# Reading substitutions in a minibinder against a PqqD family protein

An arginine stands out from one strand of the target, a PqqD family protein from Bacillota, placing a positive charge beside a largely nonpolar surface. The 63-residue starting minibinder rests two helices on this region, pairs its first strand with a target strand, and extends its N-terminal loop over the target's helices.

Target sequence: MEIIKRYCIKPNFVLRRIAGEYAIVPVDVESELTNAVMQPNETAAFIWQTFQQPMTEAEVVEKVKQEFDAPEEVIQNAVHRFVVESLKLRILEEKIK

Starting binder: MKKLSFSLIIRRSRDFFFYIKEELEKEDLEELDDEALSRIAESILRYFEENGPDEVIVISADQ

Backbone model:
Amino acid sequence: MEIIKRYCIKPNFVLRRIAGEYAIVPVDVESELTNAVMQPNETAAFIWQTFQQPMTEAEVVEKVKQEFDAPEEVIQNAVHRFVVESLKLRILEEKIK
Amino acid sequence: MKKLSFSLIIRRSRDFFFYIKEELEKEDLEELDDEALSRIAESILRYFEENGPDEVIVISADQ
């Protein structure tokens, strides 16, 4: 049965910094292009960078805890919302069941 | 230690899918360097400034 899900940013999405702001943009013409652009702040960009390799939510939460001073529940919520929204936009994909 | 401030702005448009496809086809996708990627990102941001998104979602986890 399903136990722990791993997620990874699709290889054809890149983070760029334009005029001091971040943007996550597609670089692939395939049919799974999103109809949206994401503009993360520094924290969201860190989460994105951490998902550049297959990671569980718990593993990313741990990495965020090492860089940011916040209650664990706040960090868990931020990572979870990142995952939910990125999956809707087809920027993030599930890798392992 | 940094204070956590999570913010994610999502700008959506049905027509964006067609716009970005055309913009990517202007580039040699096998040889995208930093300059090409910056041109693409800037074009996308300008698109939403000029055309307005159909939806803007602001996600925050710092409350």

All structures and changes in binding described here are computed from predicted interfaces, not measured. Substitutions always refer to the binder, and each step modifies the running best, initially the starting design.

Step 1. Q: What does I44K do in the second helix? A: It underperforms the start in silico. Binder I44 lies against target V25 and V37. Lysine keeps both contacts and hydrogen bonds to the backbone of target T34 and A36, but placing a charge against two valines may cost more than those bonds repay.

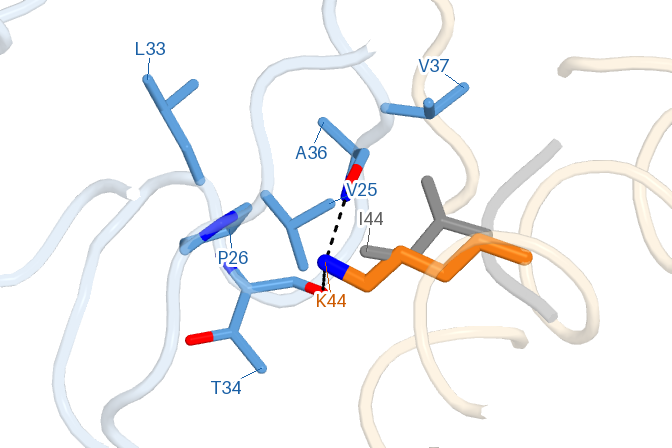
I44K near target V25, T34, A36 and V37, with the old side chain gray, the new one orange and target residues blue. Each close-up shows one of several predicted models, with close polar atoms joined by dashes; a bond that most other predictions lack is treated as absent in the text.

Step 2. Q: How does S7R fare in the first strand? A: It outperforms the start in silico and becomes the running best. Serine and arginine make the same backbone hydrogen bonds and packing contact with target N41, so local contacts do not explain the gain. Elsewhere, binder K2 adds a backbone bond to target E67.

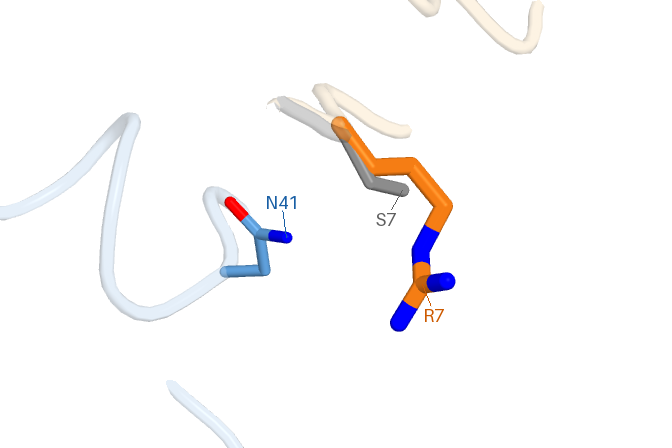
S7R beside target N41.

Step 3. Q: What follows from L24N/L37M, one in each helix? A: The pair underperforms the running best in silico. Binder L24 covers target P26 and V29, whereas asparagine finds no lasting partner. Methionine keeps the contact with target R16 and adds V14 and V27. The lost nonpolar cover may outweigh this extra reach, though neither substitution is isolated.

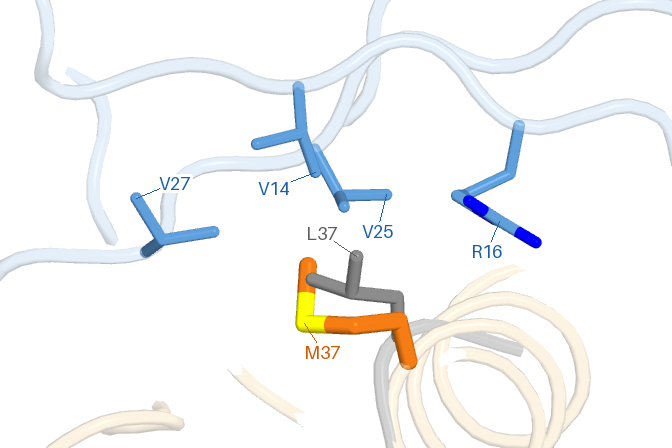
L37M among target V14, R16, V25 and V27.

Step 4. Q: And R7F/S60V, one in each strand? A: In silico, this underperforms by a wide margin. Phenylalanine preserves the backbone bonds to target N41, and valine grazes target R81 where serine had no stable contact. Both replace polar side chains with greasy ones, but the contacts scarcely explain so large a drop.

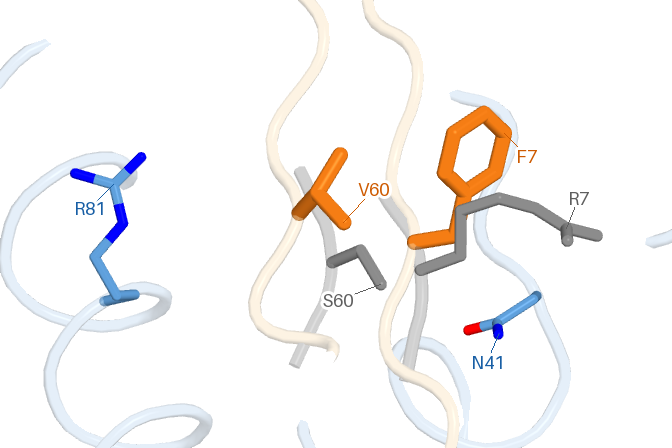
R7F/S60V with target N41 and R81.

Step 5. Q: What happens with F6L, where the first strand begins? A: It underperforms in silico. Binder F6 occupies a pocket formed by target T43, A44, I47, A78 and F82. The smaller leucine loses I47 and F82, suggesting a looser fit in this design.

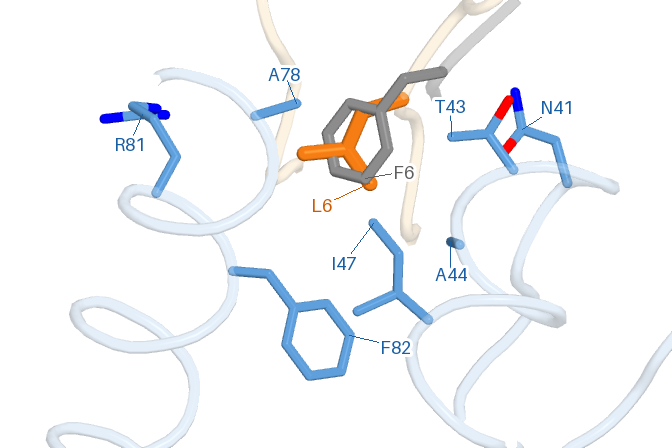
F6L among target T43, A44, I47, A78 and F82.

Step 6. Q: How does K2R/L4F/F6L compare? A: The trio underperforms in silico. In the N-terminal loop, arginine retains the salt bridge to target E42, while phenylalanine adds target V64, V74 and A78 to leucine's contacts. Binder L6 reaches target F82 this time but still misses I47, a possible contributor to the loss.

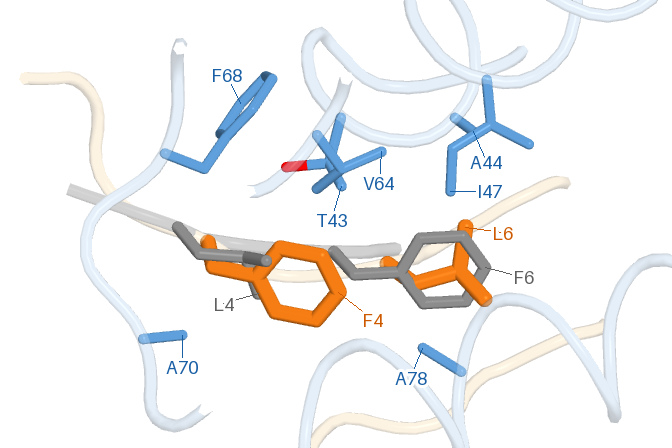
L4F/F6L near target T43, I47, V64, F68 and A78.

Step 7. Q: What comes of K2H/L45F? A: It underperforms heavily in silico. Histidine still touches target F68 but gives up lysine's salt bridge to target E42 and backbone bonds to E67 and D69. In the second helix, phenylalanine trades target I18 for A23 and Q39. A loosened N-terminal loop is a plausible cause, although either substitution could contribute.

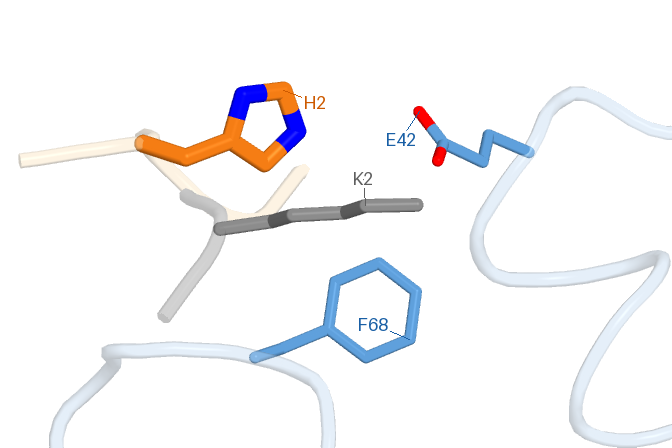
K2H near target E42 and F68, with the old binder laid onto the new pose.

Step 8. Q: What about K2D/L45K at the same positions? A: This pair also underperforms in silico. Aspartate loses lysine's salt bridge and backbone bonds and only brushes target V74, perhaps repelled by the acidic target residues E42, E67 and D69. Binder K45 loses leucine's contact with target I18 and finds no replacement.

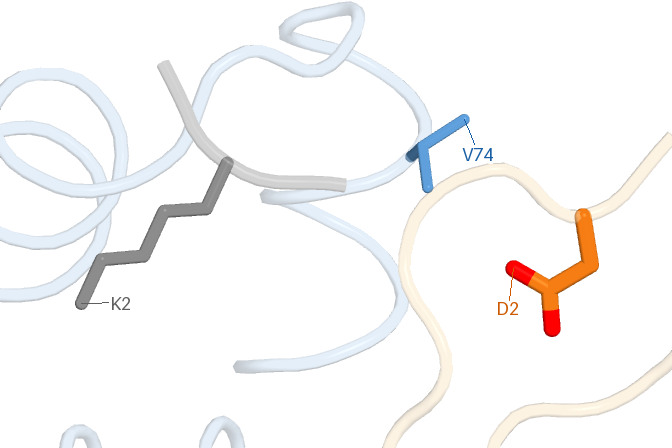
K2D near target V74, with the old binder laid onto the new pose.

Step 9. Q: Where does K2R/L4F/S38D land? A: It outperforms the running best in silico, and all three substitutions are carried forward with S7R. Binder R2 preserves lysine's salt bridge and backbone bonds, and F4 extends to target V64, V74 and A78. In the second helix, aspartate turns serine's hydrogen bond with target R16 into a salt bridge and touches target I18. That charge pairing may help, but this step cannot divide the credit.

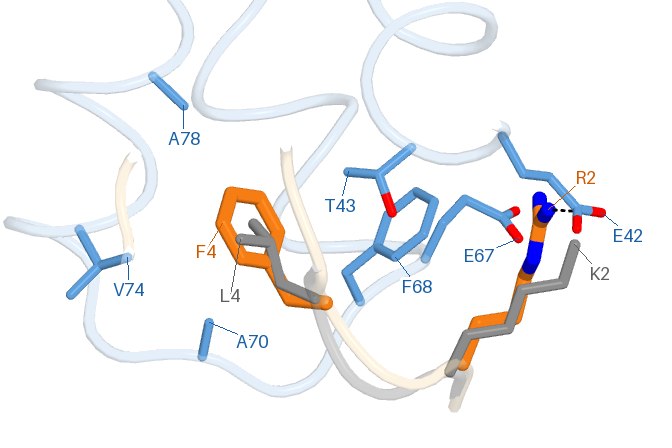
K2R/L4F with target E42, E67, F68, V74 and A78.

Step 10. Q: What does F6L do in this background? A: The design underperforms in silico. Leucine keeps target A44 and A78 and picks up T43, but loses I47 and F82. As in step 5, the pocket appears less well filled.

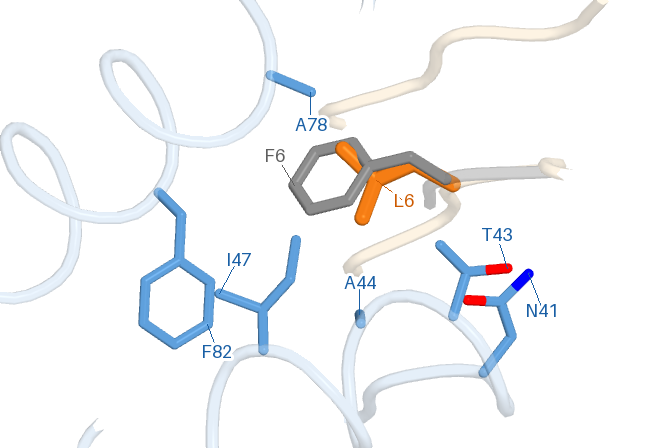
F6L beside target T43, A44, I47, A78 and F82.

Step 11. Q: How does M1N/R2K/L8F fare? A: In silico it underperforms. Asparagine adds hydrogen bonds to target D69 and the K65 backbone, lysine keeps the salt bridge to target E42, and phenylalanine in the first strand adds target E85 to leucine's contacts. Binder I10 loses target M38, which could reflect crowding, but the contacts offer no clear explanation.

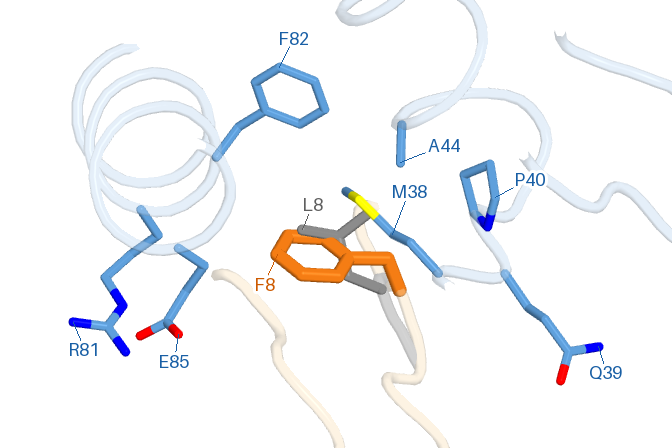
L8F among target M38, P40, A44, F82 and E85.

Step 12. Q: What is the effect of R2K/F4T/L32Y, all in loops? A: The result underperforms sharply in silico. Threonine retains only target F68 and A70 from phenylalanine's broad patch, and binder position 2 loses its salt bridge and backbone bonds. Tyrosine meets target V27 just as leucine does. Since lysine holds those bonds in other designs, the small, polar threonine may be unseating the loop.

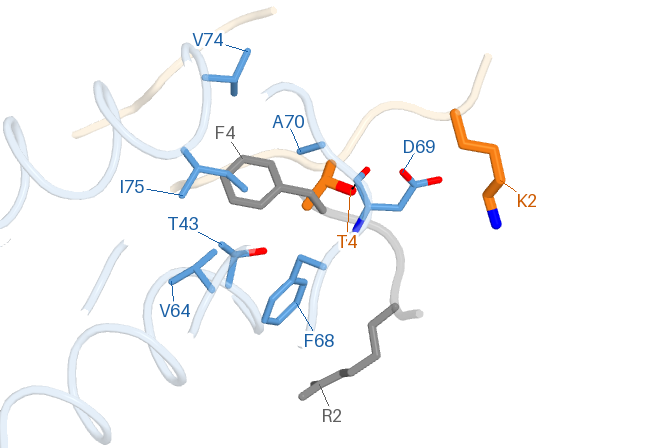
R2K/F4T near target T43, F68, D69, A70 and I75.

Step 13. Q: And R11N/K21I/D38K? A: This combination underperforms in silico. Asparagine preserves arginine's bonds to target V37 and Q39, and binder position 21 stays at the fringe of target V29 and L33. Binder K38 loses the salt bridge and brings a like charge near target R16, the likeliest cause, though it is not isolated.

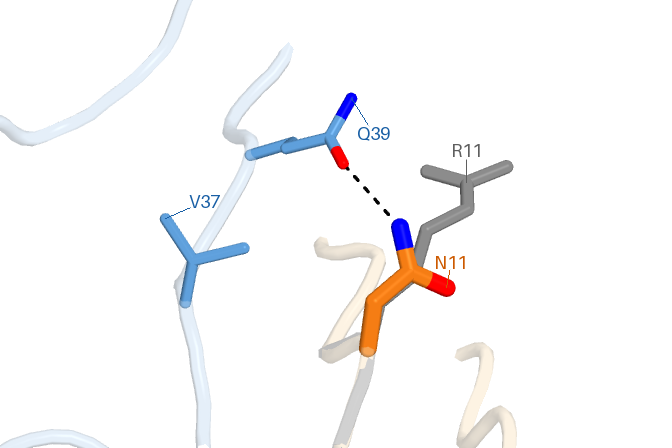
R11N beside target V37 and Q39.

Step 14. Q: What happens when F4L restores the original leucine? A: It roughly ties the running best in silico, and F4 stays. Leucine gives up target V64, V74 and A78 but holds T43, F68, A70 and I75. These seem sufficient, suggesting that the gain in step 9 owes more to K2R, S38D or both.

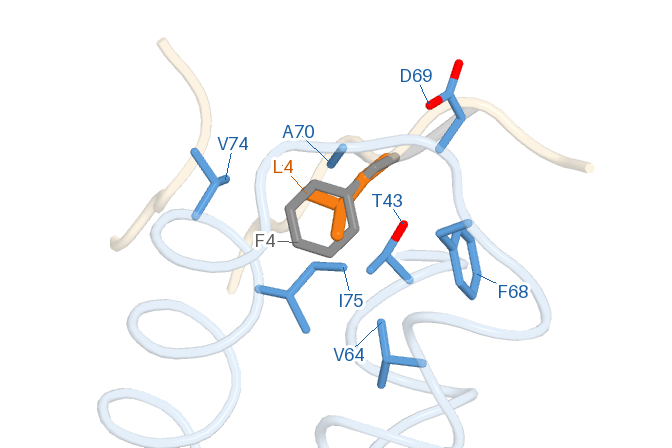
F4L among target T43, V64, F68, A70, V74 and I75.

Step 15. Q: How does L29V/D38I/L45V compare? A: It underperforms in silico. Shortening binder loop residue L29 removes its contact with target V29, while binder V45 still reaches target I18. Isoleucine cannot form aspartate's salt bridge with target R16, a loss shared with step 13 and a plausible part of the cost.

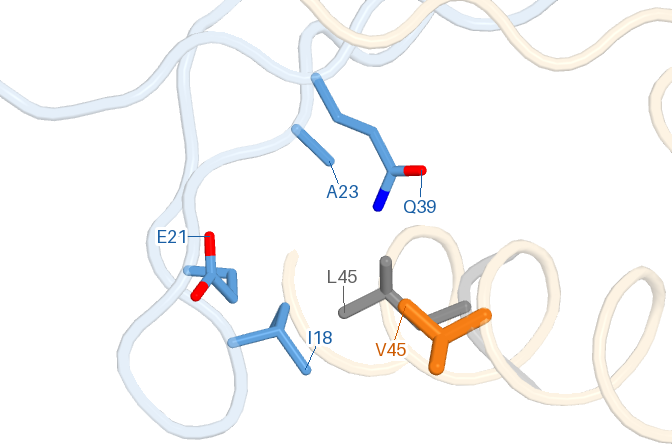
L45V near target I18, E21, A23 and Q39.

Step 16. Q: What follows from E25Q/L29I/F48I? A: In silico, the design falls far behind, underperforming the running best. Binder positions 25 and 29 both lose touch with target V29, while I48 keeps phenylalanine's contact with target V37. Binder L8 also leaves target A44 and F82, hinting at a wider shift, but the size of the drop is not well explained.

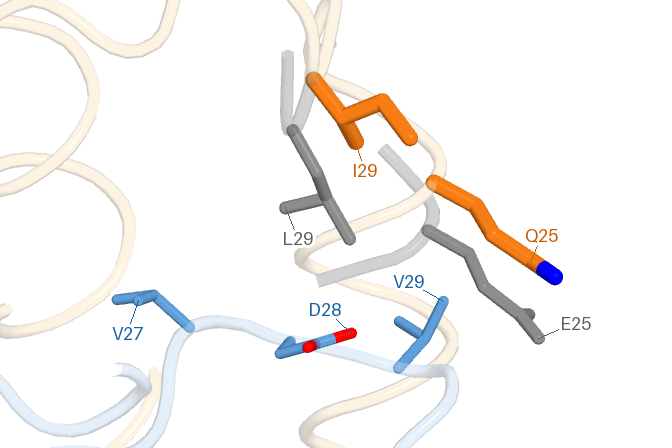
E25Q/L29I beside target V27, D28 and V29.

Step 17. Q: What does R11I/S60E do to the design? A: It underperforms in silico. Isoleucine maintains strand pairing with target V37 but replaces the hydrogen bond to Q39 with simple packing. Glutamate loses serine's backbone bond to target R81 and forms no salt bridge in return. Either lost bond could matter.

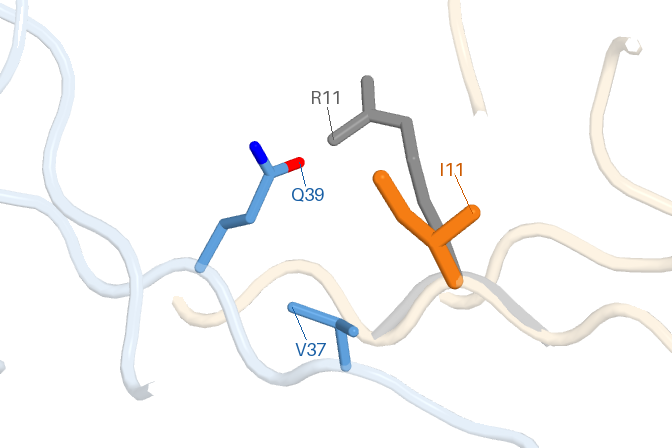
R11I with target V37 and Q39.

Step 18. Q: How does I10W fare in the first strand? A: Tryptophan underperforms isoleucine in silico. It keeps target L89 and gains A36, but loses M38 and E85. The bulky ring probably fits poorly where isoleucine sits between the target's strand and helix.

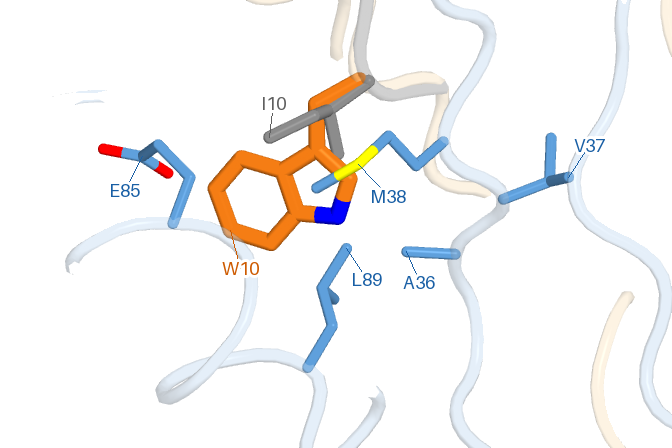
I10W among target A36, M38, E85 and L89.

Step 19. Q: What comes of F6L/I44S? A: The pair outperforms the running best in silico, and both are kept. Binder L6 loses target I47 but holds A44, A78 and F82, while binder S44 keeps target V25 and releases V37. Only I44S separates this design from that of step 10, so serine makes the difference when leucine is present. A small, uncharged residue may let the binder settle differently, though the contacts do not establish how.

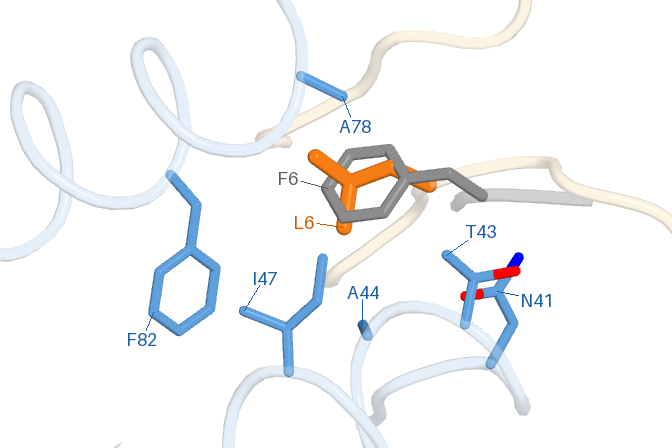
F6L with target A44, I47, A78 and F82.

The overall best is the design from step 19. It carries K2R/L4F/F6L/S7R/S38D/I44S, outperforms the start by a wide margin in silico, and has a confidently predicted interface.

Final binder: MRKFSLRLIIRRSRDFFFYIKEELEKEDLEELDDEALDRIAESSLRYFEENGPDEVIVISADQ

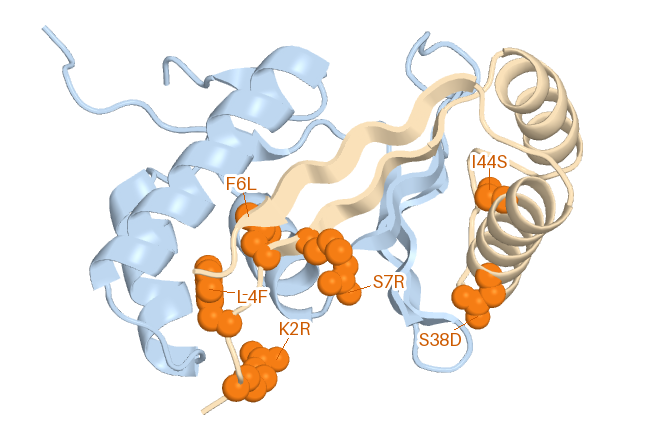
The final complex, with the target pale blue, the binder pale orange and side chains that differ from the start as orange spheres.

The predictions favor a binder whose first strand pairs with the target backbone from N35 to N41, supported on both sides. On one side, they favor arginine or lysine at binder position 2, facing target E42, and leucine or phenylalanine at position 4, against target F68 and I75. On the other, they favor aspartate at binder position 38 beside target R16, with leucines at 24, 29 and 45 covering target V29 and I18. Much of this evidence comes from combined substitutions.

Along the binder's strand, the predictions favor arginine at 7, isoleucine at 10 and a hydrogen-bonding side chain at 11. Position 6 supplies a hydrophobic group that reaches target F82: phenylalanine does better than leucine while binder position 44 is isoleucine, but leucine serves alongside serine there. They disfavor lysine at binder position 44 and tryptophan at 10 and, less certainly, histidine or aspartate at 2, threonine at 4, and loss of the negative charge at 38.